# Residue replacements in a minibinder against NRPS Kj12C-NDD and Kj12B-CDD

The target was NRPS Kj12C-NDD, NRPS Kj12B-CDD, from Xenorhabdus stockiae.

Target sequence: GIDAAQIVDEALEQGITLFVVNNRLQYETSRDSIPTELLNKWKQHKQELIDFLNQLDSEEQTKGSGSGSGSGSGSLLKEKRKHFQAEQNSSQEYLRGEI

Starting binder sequence: SEEEKREIRRELERIFRAAGGMSPAQREEADSMIRRFLRRPGEMSGRAYMMWVKRMAYLARRNAGEEVARQVREVLMRFYLQ

Structure prediction before any mutation:
Amino acid sequence: GIDAAQIVDEALEQGITLFVVNNRLQYETSRDSIPTELLNKWKQHKQELIDFLNQLDSEEQTKGSGSGSGSGSGSLLKEKRKHFQAEQNSSQEYLRGEI
Amino acid sequence: SEEEKREIRRELERIFRAAGGMSPAQREEADSMIRRFLRRPGEMSGRAYMMWVKRMAYLARRNAGEEVARQVREVLMRFYLQ
């Protein structure tokens, strides 16, 4: 059987991050392309992935006291760049898409 | 960076080593997840890093409880926000 958590973790190992925006399954990757087989697998389990990712985010909100995934207040993330941006001249382009 | 990854590994191993009540199988699962996180080559986006934080905290909670999960999240967020 296919486990949504396993799918998410396997994607992360391959440099692909799955996430949900407005109940729509999205991906972000540093790869040049995504094999069609993977896209089809994610489409086949799309609702399970959405449900799992929503549940995972909900558990974080419960512990973090209510700051939802409302995307409007997000200047805090800019401070993250101090260390993980050490290679500022990196040509890291991320392919993004909807599943 | 690779140096940050080694520091992250060291901190996570310390947290899980200090945690009581974990079986040998649970400790191996935690070690495996740490190794999987750190094997990724290259630079990691903030979105990818935050997904690993959520996954690691979930596994820590399942295997060792809420306090360990809190410690794991705290350490990983410290490196994220530096």

Nothing was tested at the bench, so all structures and binding effects here are a model's predictions.

1. The first variant changed binder glycine 46 to tyrosine and tyrosine 80 to methionine, and the modelled interaction stayed about the same. In helix 3, Gly46 had only grazed target Lys80, whereas Tyr46 lay against target Phe84. In helix 4, position 80 left target Leu77 and Lys80, also for Phe84. The new hydrophobic contacts may have offset those lost. The starting design remained the current lead.

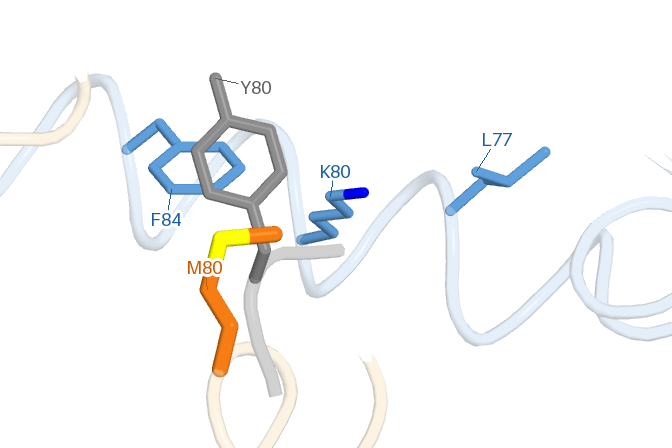
Binder tyrosine 80 to methionine near target Leu77, Lys80 and Phe84, with the old side chain gray, the new one orange and target residues blue. Dashes in these pictures mark polar contacts in a single prediction; the text goes by what most predictions agree on, which may be fewer bonds.

2. Changing binder glutamate 7 to glutamine in helix 1 and leucine 59 to methionine in helix 3 was predicted to be helpful. Neither position held a lasting contact with the target before or after. Elsewhere, binder Arg55 gained contact with target Val8, and binder Lys54 lost contact with target Leu56, which left the gain without a clear explanation. This variant became the current lead.

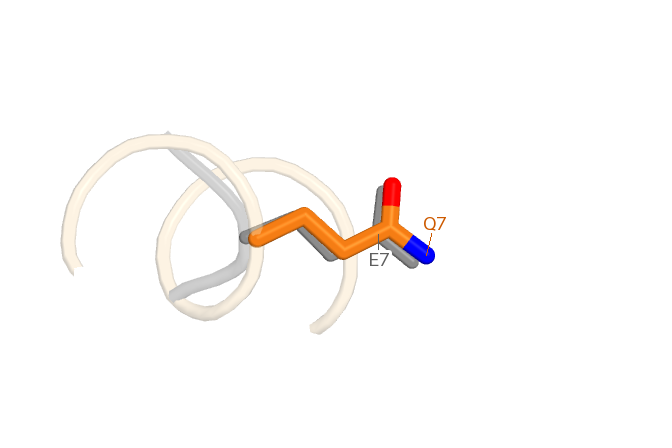
Binder glutamate 7 to glutamine, with the old binder overlaid on the new pose and no target residue near enough to draw.

3. With binder glycine 65 to serine as the only replacement, the modelled interaction got stronger. The binder shifted on the target, but this loop residue made no stable contact in either form. Serine allows fewer backbone conformations than glycine and may have steadied the turn into helix 4. Ser65 was carried forward.

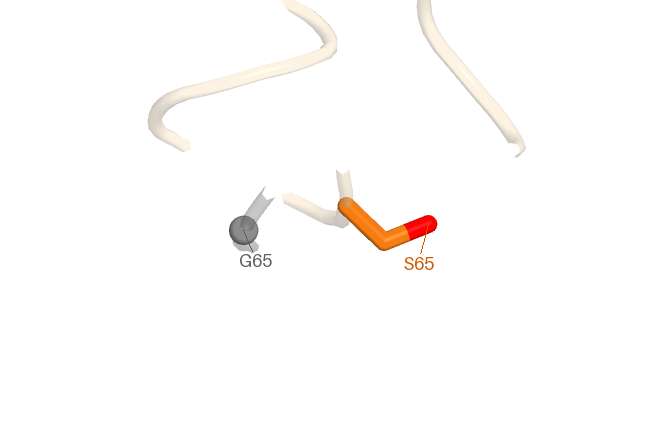
Binder glycine 65 to serine, with no target residue within drawing distance.

4. The next variant took binder lysine 54 to phenylalanine and arginine 73 to phenylalanine, and the modelled interaction became far weaker. Lys54 in helix 3 had formed a salt bridge with target Asp57, and Arg73 in helix 4 with target Glu60. In the altered pose, Phe54 rested on target Leu56 and Glu60, and Phe73 on target Ser65. Neutral rings were probably poor substitutes for positive charges beside this acidic patch. Both were discarded.

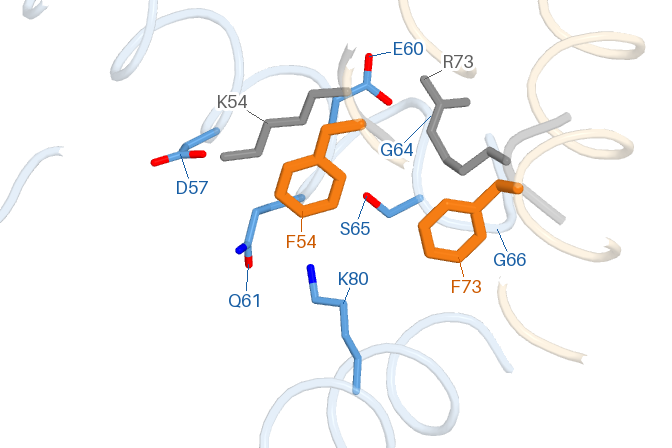
Binder lysine 54 to phenylalanine and arginine 73 to phenylalanine, with target residues including Asp57, Glu60 and Ser65.

5. Together, binder arginine 36 to methionine and arginine 55 to glycine were predicted to be very harmful. Arg36 in helix 2 had paired with target Glu13. Arg55 in helix 3 had paired with target Asp9 while lying against target Val8, Phe52 and Leu56. Without these salt bridges and that packing, the binder could not be placed reliably. Either replacement could have been responsible, and the current lead stood.

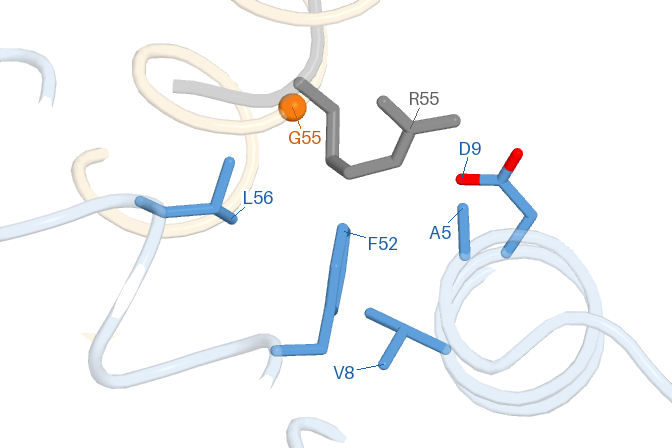
Binder arginine 55 to glycine, with target Ala5, Val8, Asp9, Phe52 and Leu56.

6. Changing binder arginine 55 to valine and arginine 61 to methionine, both in helix 3, made the modelled interaction much weaker. The short valine reached only target Val8, and Met61 gave up the salt bridge to target Glu59. As the binder moved, its Ser45 lost a hydrogen bond to target Glu28. A new salt bridge from binder Arg62 to target Asp3 apparently could not compensate, perhaps partly because binder Glu29 approached the same aspartate. The variant was dropped.

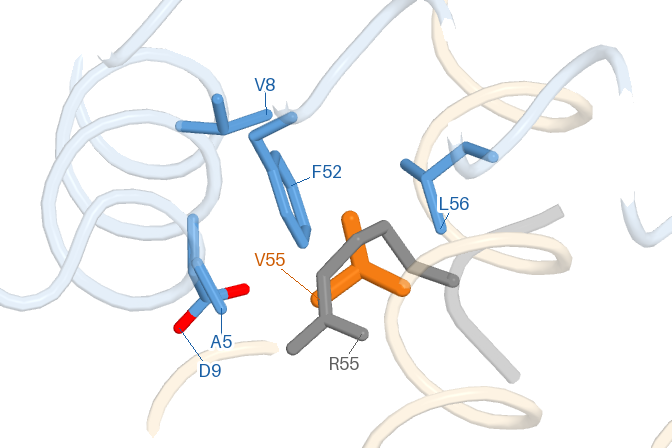
Binder arginine 55 to valine, with target Ala5, Val8, Asp9, Phe52 and Leu56.

7. Binder arginine 55 to lysine, combined with tyrosine 80 to serine, was predicted to be severely harmful. Lys55 kept the salt bridge to target Asp9 and met target Leu12, but lost Val8, Phe52 and Leu56. Ser80 lost the tyrosine's hydrogen bond and packing with target Arg81, and binder Arg36 no longer rested against target Glu13. Charge alone may have been insufficient at position 55, though the second replacement clouded that inference. Neither was kept.

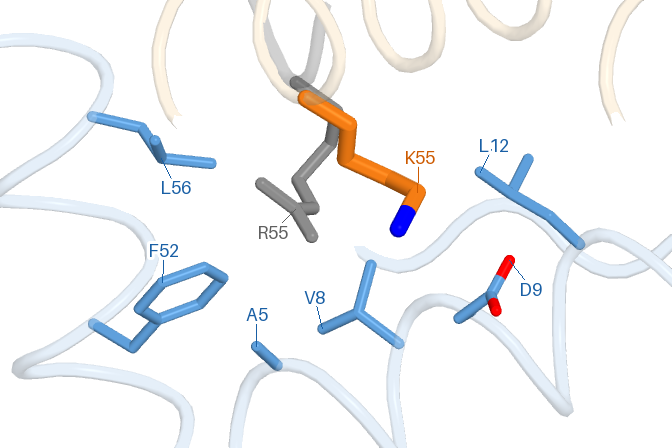
Binder arginine 55 to lysine, with target residues including Val8, Asp9, Leu12 and Phe52.

8. After binder methionine 44 to histidine and arginine 47 to phenylalanine, the modelled interaction was weaker. Loop residue Met44 had brushed target Asn89 and Tyr94, while His44 held no contact. In helix 3, Phe47 still lay against target Thr17, Phe19 and Glu28 but could not form the arginine's salt bridge with Glu28. That pairing may have mattered more than relieving repulsion from target Arg96. The current lead was retained.

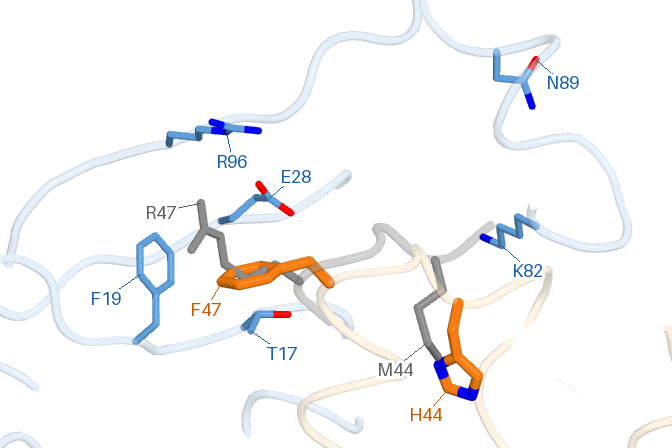
Binder arginine 47 to phenylalanine and methionine 44 to histidine, with target residues including Thr17, Phe19, Glu28 and Asn89.

9. On its own, binder arginine 47 to tyrosine was predicted to be harmful. The tyrosine left target strand residues Thr17, Phe19 and Glu28 and hydrogen-bonded to target Gln85, while binder Met44 gained a backbone hydrogen bond to target Gln88. These new bonds seemed not to repay the lost salt bridge and packing, so Arg47 stayed.

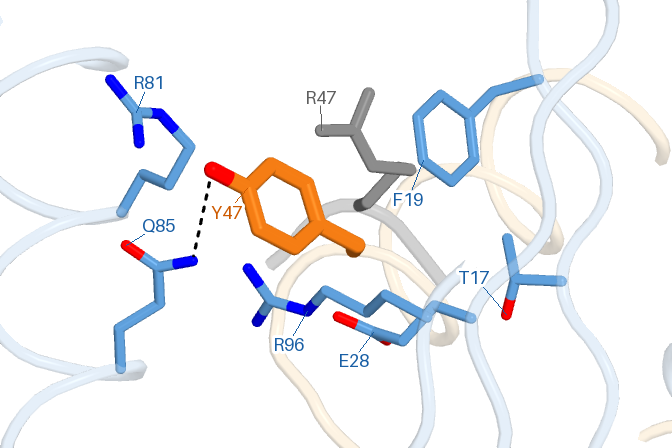
Binder arginine 47 to tyrosine, with target residues including Thr17, Phe19, Glu28 and Gln85.

10. Two replacements in binder helix 3, alanine 48 to glutamine and tyrosine 58 to phenylalanine, weakened the modelled interaction. Gln48, like alanine, only skimmed the target near Leu12 and Thr17. Phe58 kept the tyrosine's contacts with target Phe52, Leu56 and Glu59 and added Gln55. However, the binder moved and its Ser45 lost the hydrogen bond to target Glu28. Either the added bulk or the missing hydroxyl could have caused this, and both replacements were set aside.

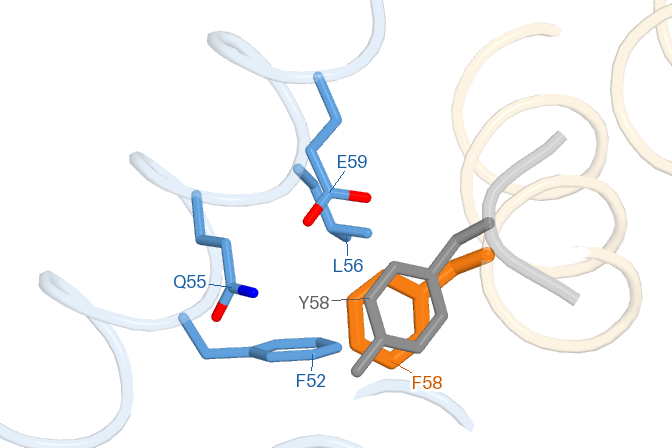
Binder tyrosine 58 to phenylalanine, with target Phe52, Gln55, Leu56 and Glu59.

11. Pairing binder glutamate 43 to valine with arginine 55 to aspartate left the modelled interaction far weaker. Loop residue Glu43 had touched target Gln88, and Arg55 had engaged target Asp9 and its hydrophobic neighbours. No dependable arrangement emerged for the variant, so its contacts could not be read. A short, negative side chain facing Asp9 was a plausible cause, although the valine might have contributed. The current lead was unchanged.

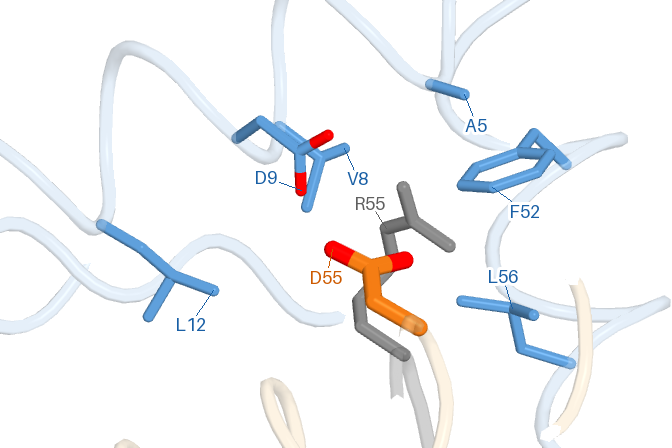
Binder arginine 55 to aspartate, with target residues including Val8, Asp9, Phe52 and Leu56.

12. Binder arginine 47 to phenylalanine with arginine 55 to glutamine was predicted to be highly harmful. Phe47 contacted target Thr17, Phe19 and Lys80, and Gln55 made only a hydrogen bond to the backbone of target Ala5. The salt bridges to target Glu28 and Asp9 were gone, although binder Arg39 found one with target Glu13. The drop exceeded that of variant 8, which also carried Phe47, again pointing to position 55. Neither replacement was adopted.

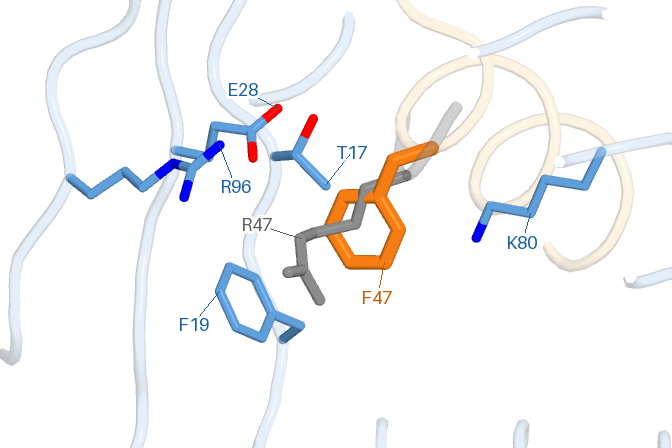
Binder arginine 47 to phenylalanine, with target Thr17, Phe19, Glu28, Lys80 and Arg96.

13. With binder alanine 48 to asparagine and leucine 81 to glutamine, the modelled interaction got weaker. Asn48 formed a hydrogen bond to target Thr17, which alanine had only brushed, but Gln81 in helix 4 lost the leucine's contact with target Leu77, and the pose changed. Lost hydrophobic packing or crowding at position 48 may have outweighed the new bond. The variant was not kept.

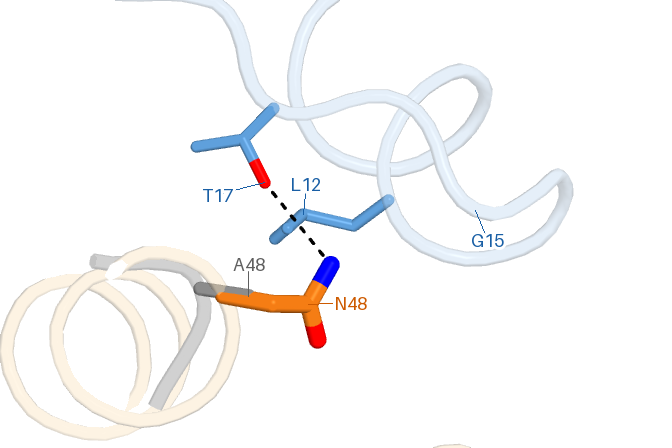
Binder alanine 48 to asparagine, with target Leu12, Gly15 and Thr17.

14. Taking binder valine 53 to methionine and glutamate 66 to proline strengthened the modelled interaction. Met53 in helix 3 just reached target Glu60, where valine had held no contact, and Pro66 gave up a faint contact with target Lys63. The binder resettled, bringing its Met51 against target Thr17. Proline often suits the start of a helix and may have stabilized helix 4, but its effect was not isolated. Both replacements entered the current lead.

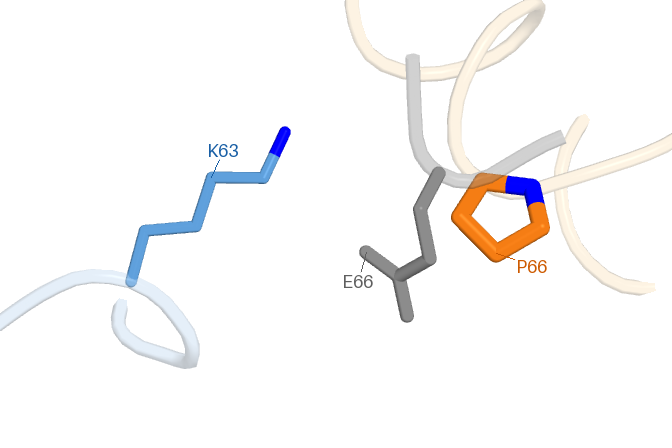
Binder glutamate 66 to proline, with target Lys63.

15. Binder proline 41 to tyrosine in a loop and methionine 56 to phenylalanine in helix 3 were together predicted to be helpful. Neither site consistently touched the target before or after. Binder Gly42, however, gained a backbone hydrogen bond to target Gln88, and binder Tyr80 came to rest against target Arg81. The benefit may have come indirectly, through loop shape or internal packing. This variant became the current lead.

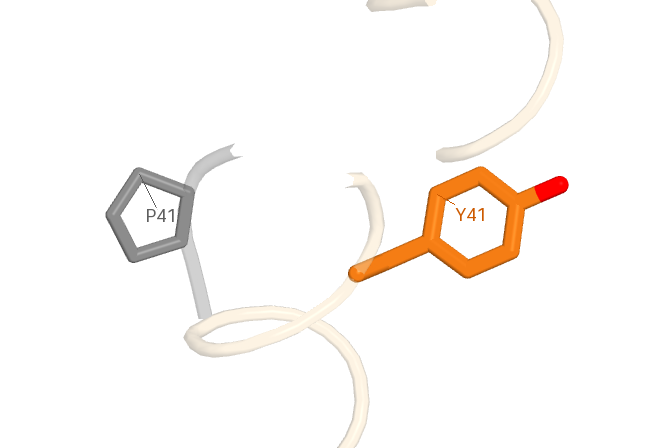
Binder proline 41 to tyrosine, with the old binder overlaid on the new pose and no target residue near enough to show.

16. Changing binder tyrosine 49 to tryptophan in helix 3 was predicted to be harmless, with no clear gain. The larger ring lost the tyrosine's contact with target Phe84. Binder Trp52 also left target Glu13, and binder Arg61 lost its salt bridge to target Glu59. The contacts did not explain why these losses were tolerated. Tyr49 was retained.

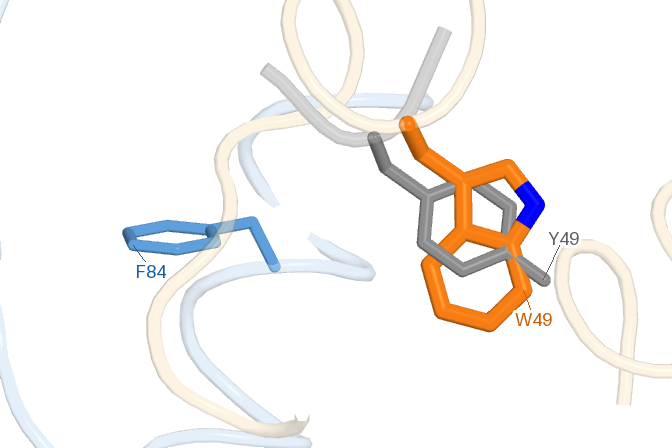
Binder tyrosine 49 to tryptophan, with target Phe84.

The best design overall was variant 15, with a confidently predicted interface and a modelled interaction far stronger than at the start. It carried Gln7, Tyr41, Met53, Phe56, Met59, Ser65 and Pro66.

Final binder sequence: SEEEKRQIRRELERIFRAAGGMSPAQREEADSMIRRFLRRYGEMSGRAYMMWMKRFAYMARRNASPEVARQVREVLMRFYLQ

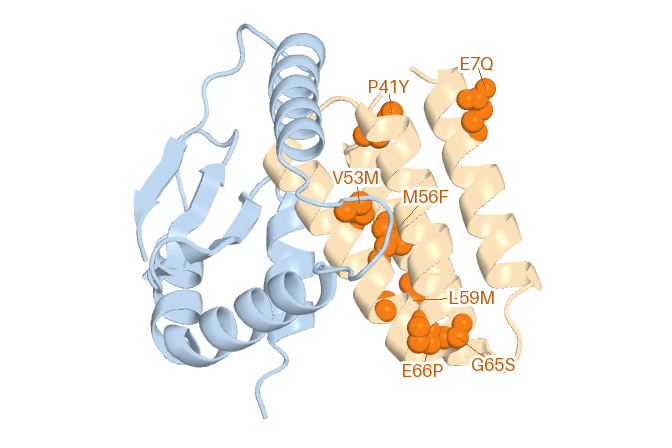
The whole final complex, with the target pale blue, the binder pale orange and side chains that differ from the start as orange spheres.

The predictions favored a binder that met this target's acidic residues with long, positive side chains. Binder Arg55 combined a salt bridge to target Asp9 with packing on Ala5, Val8, Phe52 and Leu56. Every variant lacking it fared far worse, even with lysine, although it was never replaced alone. Binder Arg47 similarly paired with target Glu28 while lying across Thr17 and Phe19, and variants with aromatic rings there fared worse. Binder Arg36, Lys54, Arg61 and Arg73 paired with target Glu13, Asp57, Glu59 and Glu60, respectively. Their individual worth was less certain, and the Arg61 bridge was once lost without evident cost.

Around those charges, the favored design kept hydrophobic and aromatic side chains: binder Met51 and Trp52 at target Leu12, Tyr58 at target Phe52 and Leu56, Tyr49 and Tyr80 at target Phe84, and Leu81 at target Lys80. Binder Ser45 supplied a hydrogen bond to target Glu28, and positions 42 and 43 made backbone hydrogen bonds to target Gln88.

The predictions argued against trading the paired positive charges for neutral or acidic residues and, more tentatively, against enlarging binder Ala48. All the predicted gains came from positions with little or no direct target contact, which favored preserving the charged and hydrophobic face while adjusting the loops and helices that support it.